Designing a minibinder against a Burkholderiales thioesterase

The target is a thioesterase from Burkholderiales.

Target sequence: MAESAQLDYVIRTGLMRDMLSRGYSFVNTSQLVRFARPVRLFSRVAVASQVIYADDKCAYFHHVFTVGTLLHAEVFVKMKFKKGRLTIAPSQLLGSFAGPKPALLQHWDDTLAAAPQDLHA

Starting binder sequence: MSVKEKVEIVERWIRERAKRLGKDVKIQIRGNILYAQVGKKIAVIIFSEDGKIEVPLLYKEPDIETFDQIIIGPAADVMNQ

Predicted complex (target, then binder):
């Protein structure tokens, strides 16, 4: 609970500040959280963030959460970029990414597409 | 703890937290995958045999705090069991 709120807050504050100052905004469209180890209350968590892929529609950010040298969680974030009313291709801002879309990102998109649209109780 | 046991615990915790927050929830379990619907939004929790847990989430509504408490919290907390 507290861990996922902290993760989302770090993503929003760390990446938004520079973009907002230039008149850009961005919209999270999906998120993937992966838990590998427990994140206990009072743990000192280090966060490393990077852009791992982008095309003409979306950018994909990767945040890695460690305690000491051990991986505890990862968050992948899919974003669209805007300036005013215009949707901006992320490649125009971040440069082109050569090579294919990482398979993990495609599996993630497929998993969400396969999810039921409505559940019966 | 087995995948089956983790799924059962997380289902129980989701239902308990949703009840405390006054939210209706629908849950469907398909093997190692738990689907939870809160309002119109569906969350997916995948429990791997190696102990990892994955939670893909679509942003369709701004009530992220409710989803954090009801869905993400139980998934994270079962790692401590």
């Amino acid at each position: 609970m507290a861990e996922s709120a902290q993760l989302d807050y770090v993503i929003r504050t760390g990446l938004m500040r520079d973009m907002l100052s230039r008149g850009y905004s961005f919209v999270n469209t999906s998120q993937l959280v992966r838990f590998a180890r427990p994140v206990r209350l009072f743990s000192r968590v280090a966060v490393a963030s990077q852009v791992i892929y982008a095309d003409d529609k979306c950018a994909y950010f990767h945040h890695v959460f460690t305690v000491g040298t051990l991986l505890h969680a990862e968050v992948f974030v899919k974003m669209k970029f805007k300036k005013g009313r215009l949707t901006i291709a992320p490649s125009q801002l971040l440069g082109s990414f050569a090579g294919p879309k990482p398979a993990l990102l495609q599996h993630w998109d497929d998993t969400l597409a396969a999810a039921p649209q409505d559940l019966h109780a | 703890m087995s995948v089956k046991e983790k799924v059962e615990i997380v289902e129980r915790w989701i239902r308990e937290r949703a009840k405390r927050l006054g939210k209706d929830v629908k849950i469907q379990i398909r093997g190692n995958i738990l689907y939870a619907q809160v309002g119109k939004k569906i969350a997916v929790i995948i429990f791997s045999e190696d102990g990892k847990i994955e939670v893909p989430l679509l942003y369709k509504e701004p009530d992220i705090e409710t989803f954090d408490q009801i869905i993400i919290g139980p998934a994270a907390d079962v790692m401590n069991q």

All structures and outcomes described here come from model predictions, not from experiments.

The first variant, p.Glu54Lys, changes a residue in the binder's fourth strand that packs and forms a salt bridge with target Arg34. Predicted binding is sharply reduced, and no reliable complex emerges. Lysine probably turns an attraction to Arg34 into repulsion.

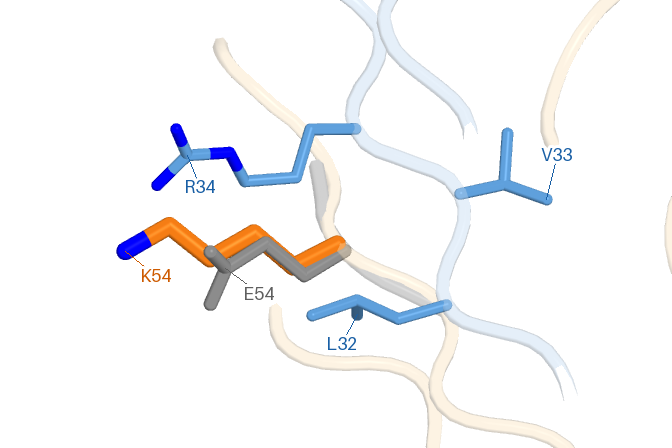
Binder replacement p.Glu54Lys near target Leu32, Val33 and Arg34, with the old side chain gray, the new one orange and target residues blue. Each close-up shows one of several predicted models, with close polar atoms joined by dashes; the text follows the consensus of the predictions, so the two can differ.

Next, p.Leu57Ala comes with p.Gln69Ala. Leu57, in the same strand, pairs its backbone with target Gln31, while Gln69, in the second helix, rests on target Met1. The modelled interaction gets much weaker, leaving the binder's placement uncertain. Alanine may support the strand pairing poorly, but neither replacement is tested alone.

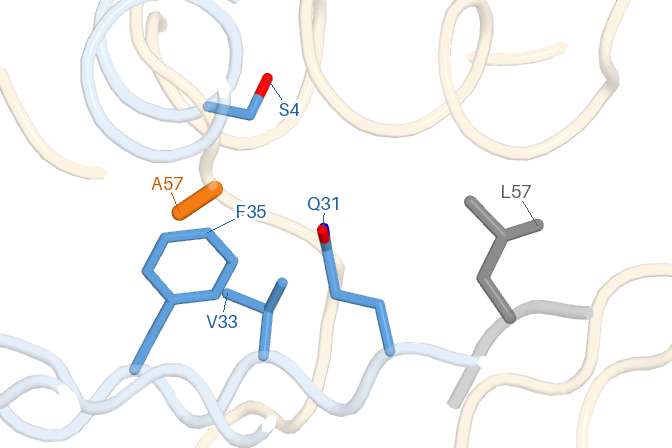
Replacement p.Leu57Ala, laid onto the earlier pose, with target Ser4, Gln31, Val33 and Phe35.

Another variant combines p.Pro56Gln and p.Ala75Arg. Pro56 lies against target Leu32 and Leu112, and Ala75 grazes target Phe35. The pair is predicted to be highly deleterious, with no dependable binding arrangement. Both put polar groups beside hydrophobic residues, so either could be responsible.

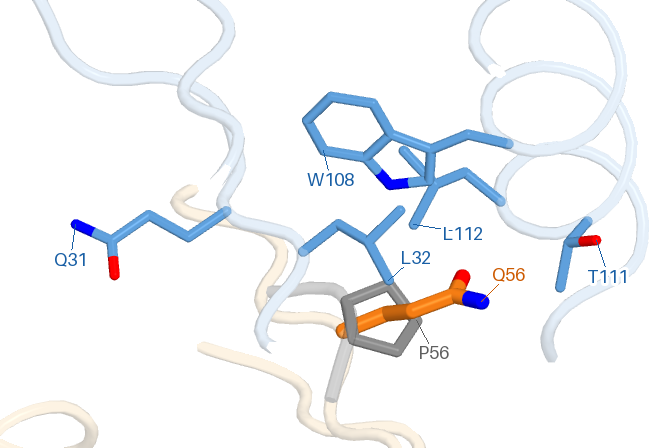
Replacement p.Pro56Gln with target Gln31, Leu32, Trp108, Thr111 and Leu112.

The replacement p.Met79Lys alters a second-helix residue that covers target Phe35, Ala36, Arg37 and Pro38. It is predicted to diminish binding greatly, and the complex cannot be modelled with confidence. This largely nonpolar patch likely accommodates methionine better than a charged amine.

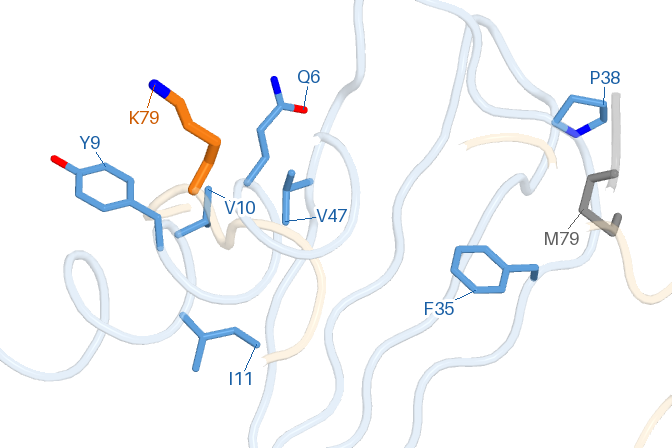
Replacement p.Met79Lys, laid onto the earlier pose, with target residues including Phe35 and Pro38.

With p.Glu54Ile and p.Ile64Gln, the binder changes its partner for target Arg34 and a residue that just brushes target Asp8. Predicted binding is far weaker, again without a trustworthy pose. Isoleucine cannot form the salt bridge, a plausible cause, although Gln64 may contribute.

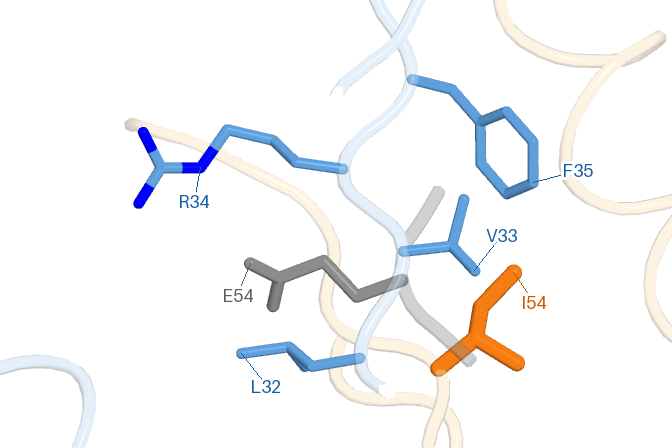
Replacement p.Glu54Ile with target Leu32, Val33, Arg34 and Phe35.

The variant p.Leu57Phe revisits the residue whose backbone pairs with target Gln31. Predicted binding is improved, and this becomes the running best. Phe57 keeps the pairing, packs against Gln31 and adds a backbone hydrogen bond to target Ser30. The ring probably seats the strand more snugly, outweighing the loss of a salt bridge between binder Lys26 and target Asp118.

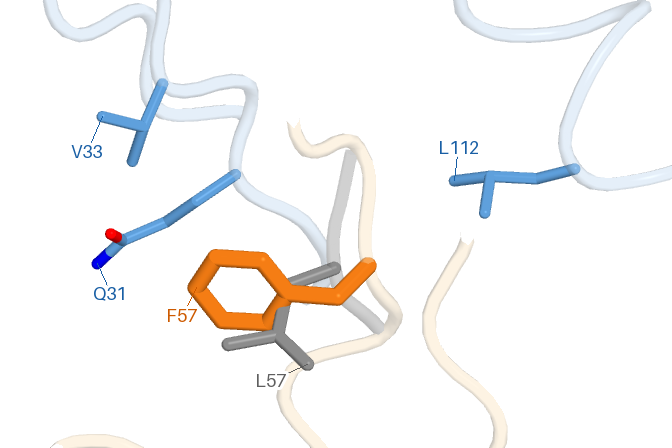
Replacement p.Leu57Phe with target Gln31, Val33 and Leu112.

On that background come p.Pro56Tyr and p.Leu58Lys. Pro56 touches target Leu32 and Leu112, whereas Leu58 only skims target Thr29, Ser30 and Leu112. Together they are predicted to boost binding, and both join the running best. Tyr56 keeps proline's contacts, reaches target His107, Trp108 and Thr111, and hydrogen-bonds to His107. Lys58 packs on Leu112, and the Lys26 salt bridge returns. Filling the space between the target's strand and helix is a likely benefit, though the credit cannot be divided.

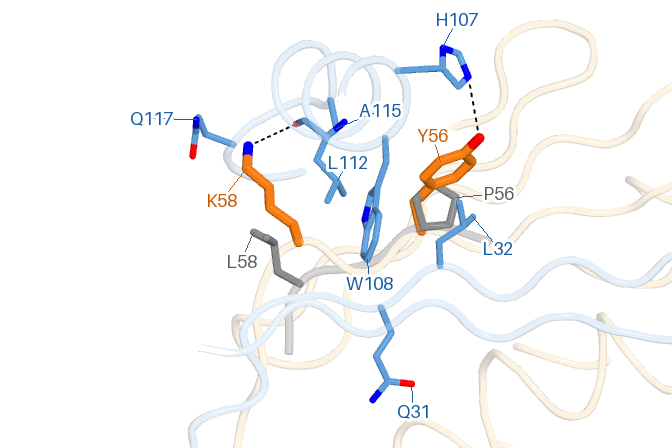
Replacements p.Pro56Tyr and p.Leu58Lys with target residues including Leu32, His107, Trp108 and Leu112.

The following variant carries p.Glu54Asp, p.Val55Glu and p.Lys60Tyr. Glu54 bridges to target Arg34, Val55 pairs its backbone with target Val33, and Lys60 sits in a loop without lasting target contact. Predicted binding is greatly reduced. The binder adopts a different pose, with Glu55 against target Pro38 and salt-bridged to target Arg40, while Asp54 and Tyr60 hold no steady contact. A shorter acid at 54 or a new charge at 55 may disrupt the original strand alignment.

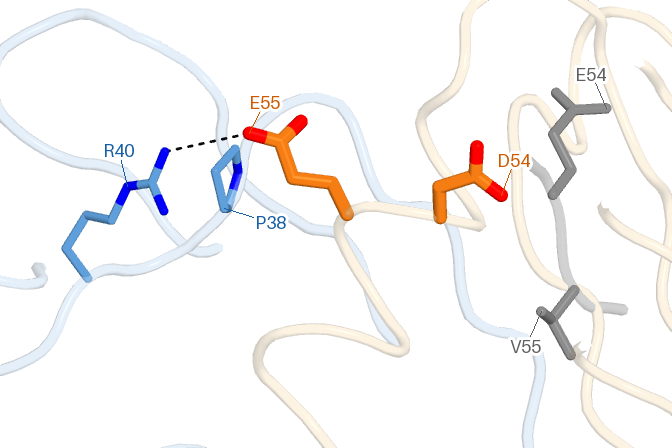
Replacements p.Val55Glu and p.Glu54Asp with target Pro38 and Arg40, the old binder laid onto the new pose.

Then p.Tyr59Lys, p.Ala75Tyr and p.Met79Phe are tried together. In the running best, Tyr59 lightly touches target Thr29, Ala75 grazes target Phe35, and Met79 spans target Phe35 through Pro38. The modelled interaction gets much weaker. Lys59 makes only glancing contacts, Tyr75 packs on Phe35, and Phe79 retains methionine's partners. The pose shifts and binder Lys26 loses its hold on the target's tail, perhaps because two new rings crowd the Phe35 patch.

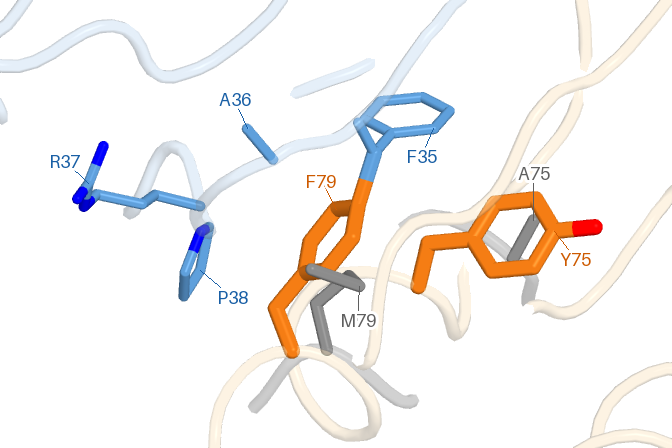
Replacements p.Met79Phe and p.Ala75Tyr with target Phe35, Ala36, Arg37 and Pro38.

The pair p.Val55Trp and p.Phe57Leu changes residues that pair with target Val33 and Gln31, respectively. It is predicted to diminish binding. Both pairings survive and Trp55 adds packing on target Val33 and Phe35, but binder Lys26 and Gln37 lose polar contacts with target Asp118. Reversing the earlier gain at 57 may explain the decline, so tryptophan's own effect is unclear.

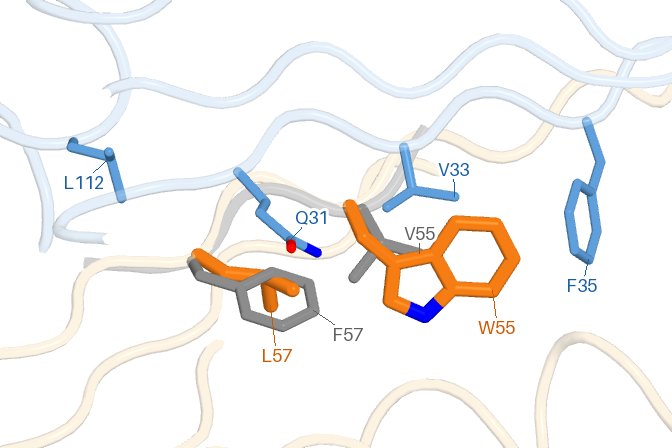
Replacements p.Phe57Leu and p.Val55Trp with target Gln31, Val33, Phe35 and Leu112.

The replacement p.Asp68Asn removes a charge from a helix residue with no persistent target contact in the running best. It is predicted to be neutral and is not kept. Asn68 also stays clear of the target, which probably explains the indifference.

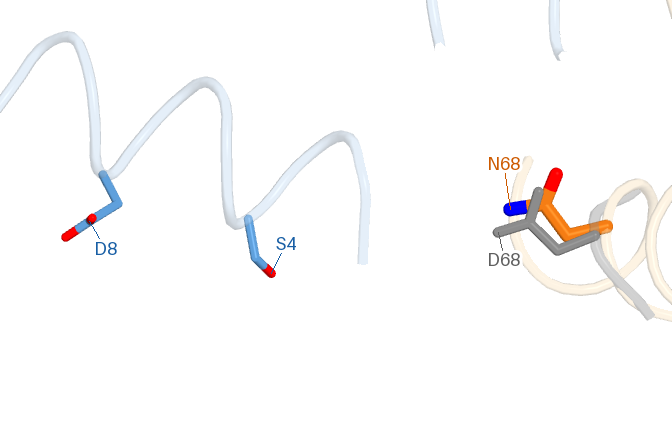
Replacement p.Asp68Asn with target Ser4 and Asp8.

A further variant joins p.Gln28Glu, p.Glu54Arg and p.Met79Glu. The old residues contact target Leu119, Arg34 and the Phe35 patch, respectively. Predicted binding is far weaker, and no convincing complex forms. Arg54 would face another positive charge and Glu79 a largely nonpolar surface. Both echo earlier losses, though no single cause is isolated.

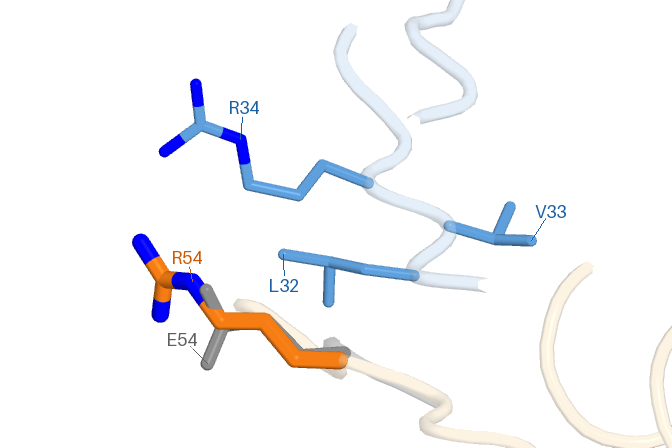
Replacement p.Glu54Arg with target Leu32, Val33 and Arg34.

The replacements p.Leu21Phe, p.Gln69Ser and p.Ile71Met affect helix positions that have no steady contact with the target. The set is predicted to be beneficial, and all three enter the running best. The new residues make no steady contact either. Elsewhere, binder Tyr59 gains packing on target Ser30 and Gln31, and binder Ile64 on target Asn28, while some hydrogen bonds to the tail disappear. Repacking within the binder is possible, but direct contacts do not explain the gain.

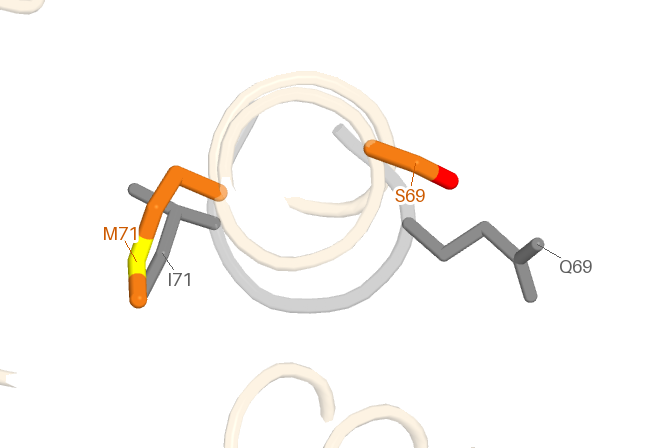
Replacements p.Gln69Ser and p.Ile71Met, with no target residue near enough to draw.

Next, p.Phe57Tyr adds a hydroxyl to the ring lying on target Gln31. Predicted binding is reduced. Tyr57 keeps the backbone bonds and gains a hydrogen bond to Gln31, yet binder Tyr59 loses packing on target Thr29 and Ser30, and Ile64 leaves target Asn28. Accommodating the hydroxyl may loosen this end of the interface.

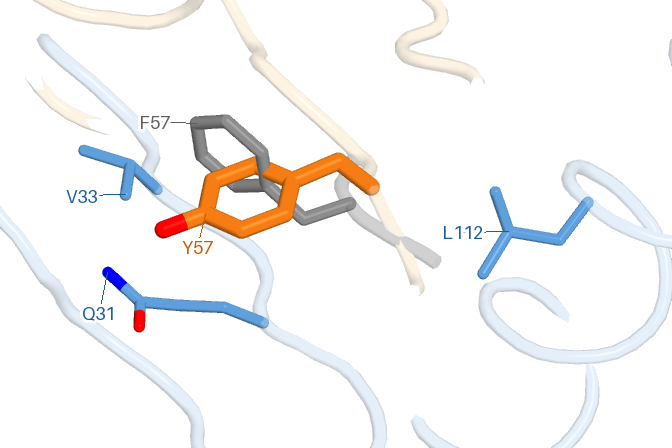
Replacement p.Phe57Tyr with target Gln31, Val33 and Leu112.

Another combination is p.Ile27Val, p.Gln37Arg and p.Phe57Met. Ile27 brushes target Leu119, Gln37 packs on it and hydrogen-bonds to its backbone, and Phe57 engages target Ser30 and Gln31. Predicted binding is essentially unchanged, so the running best stands. Arg37 and Met57 reproduce their predecessors' contacts, while Val27 has no steady one. Methionine seems a workable substitute here, unless its companions mask a cost.

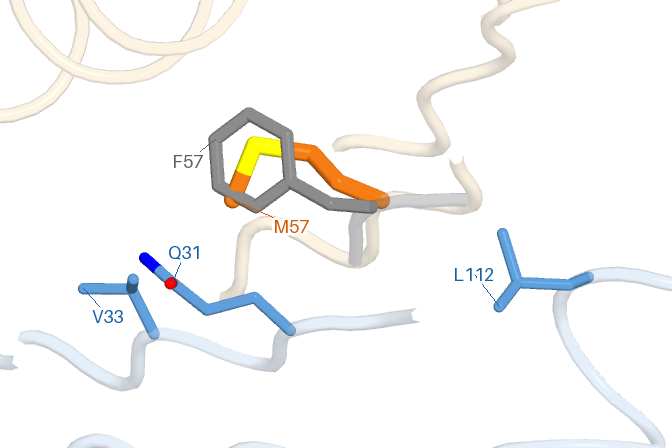
Replacement p.Phe57Met with target Gln31, Val33 and Leu112.

With p.Ile53Leu and p.Tyr59Ala, both ends of the pairing strand change. Ile53 pairs its backbone with target Phe35, while Tyr59 pairs with target Thr29 and covers Asn28 through Gln31. The modelled interaction gets weaker. Leu53 adds packing on Phe35, but Ala59 retains only the backbone pairing. Losing the broad aromatic surface is the likelier cause.

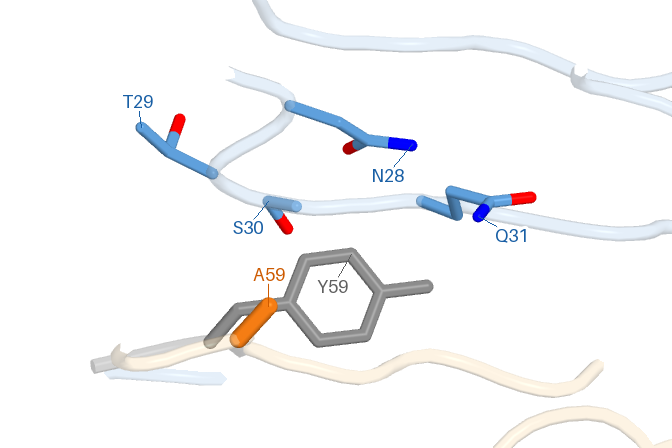
Replacement p.Tyr59Ala with target Asn28, Thr29, Ser30 and Gln31.

The variant with p.Val44Ile, p.Tyr59Val and p.Ala76Asn also alters that tyrosine. Val44 skims target Thr111, Leu112 and Ala115, and Ala76 rests on target Phe35. The combination is predicted to be strongly deleterious. Ile44 packs more fully and Asn76 gains contacts, including a hydrogen bond to the backbone of target Val39, but Val59 packs only on target Asn28. Binder Tyr56 loses target Leu112, and binder Asp77 approaches the like charge of target Glu3. Added bulk may displace useful packing while valine leaves the strand poorly covered.

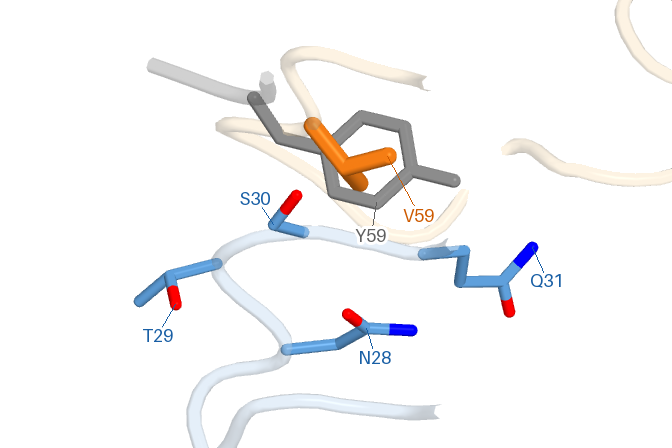
Replacement p.Tyr59Val with target Asn28, Thr29, Ser30 and Gln31.

The best design overall carries p.Leu21Phe, p.Pro56Tyr, p.Phe57 in place of leucine, p.Leu58Lys, p.Gln69Ser and p.Ile71Met. Its predicted binding is much stronger than that of the start, and its interface is modelled with confidence.

Final binder sequence: MSVKEKVEIVERWIRERAKRFGKDVKIQIRGNILYAQVGKKIAVIIFSEDGKIEVYFKYKEPDIETFDSIMIGPAADVMNQ

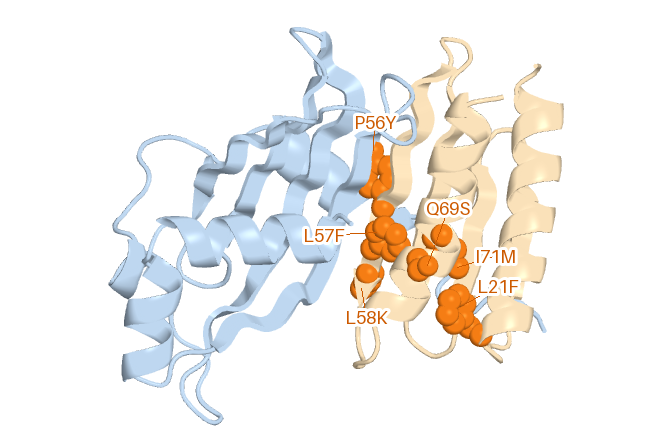
The final complex, with the target pale blue, the binder pale orange and side chains that differ from the start as orange spheres.

The predictions favor a binder strand, residues 53 to 59, paired backbone to backbone with target Thr29 through Phe35. Along it they favor glutamate at 54 for target Arg34, tyrosine at 56 reaching from target Leu32 to the helix bearing His107 and Trp108, and phenylalanine, or possibly methionine, at 57 over target Gln31. Tyrosine at 59 appears useful for covering target Asn28 through Gln31, and lysine suits 58 alongside Tyr56. Binder Met79, with Ile72, Ala75 and Ala76, supplies nonpolar packing around target Phe35. Binder Lys26, Tyr35 and Gln37 hold the target's tail, although its polar contacts come and go.

The predictions argue against positive charge at 54 or 79 and a ring hydroxyl at 57. With less certainty, because the replacements came in groups, they also disfavor other substitutes for Glu54, acids at 55 or 79, small residues at 59, and larger ones at 75 or 76. An added contact is not enough to expect stronger binding when neighboring packing is lost.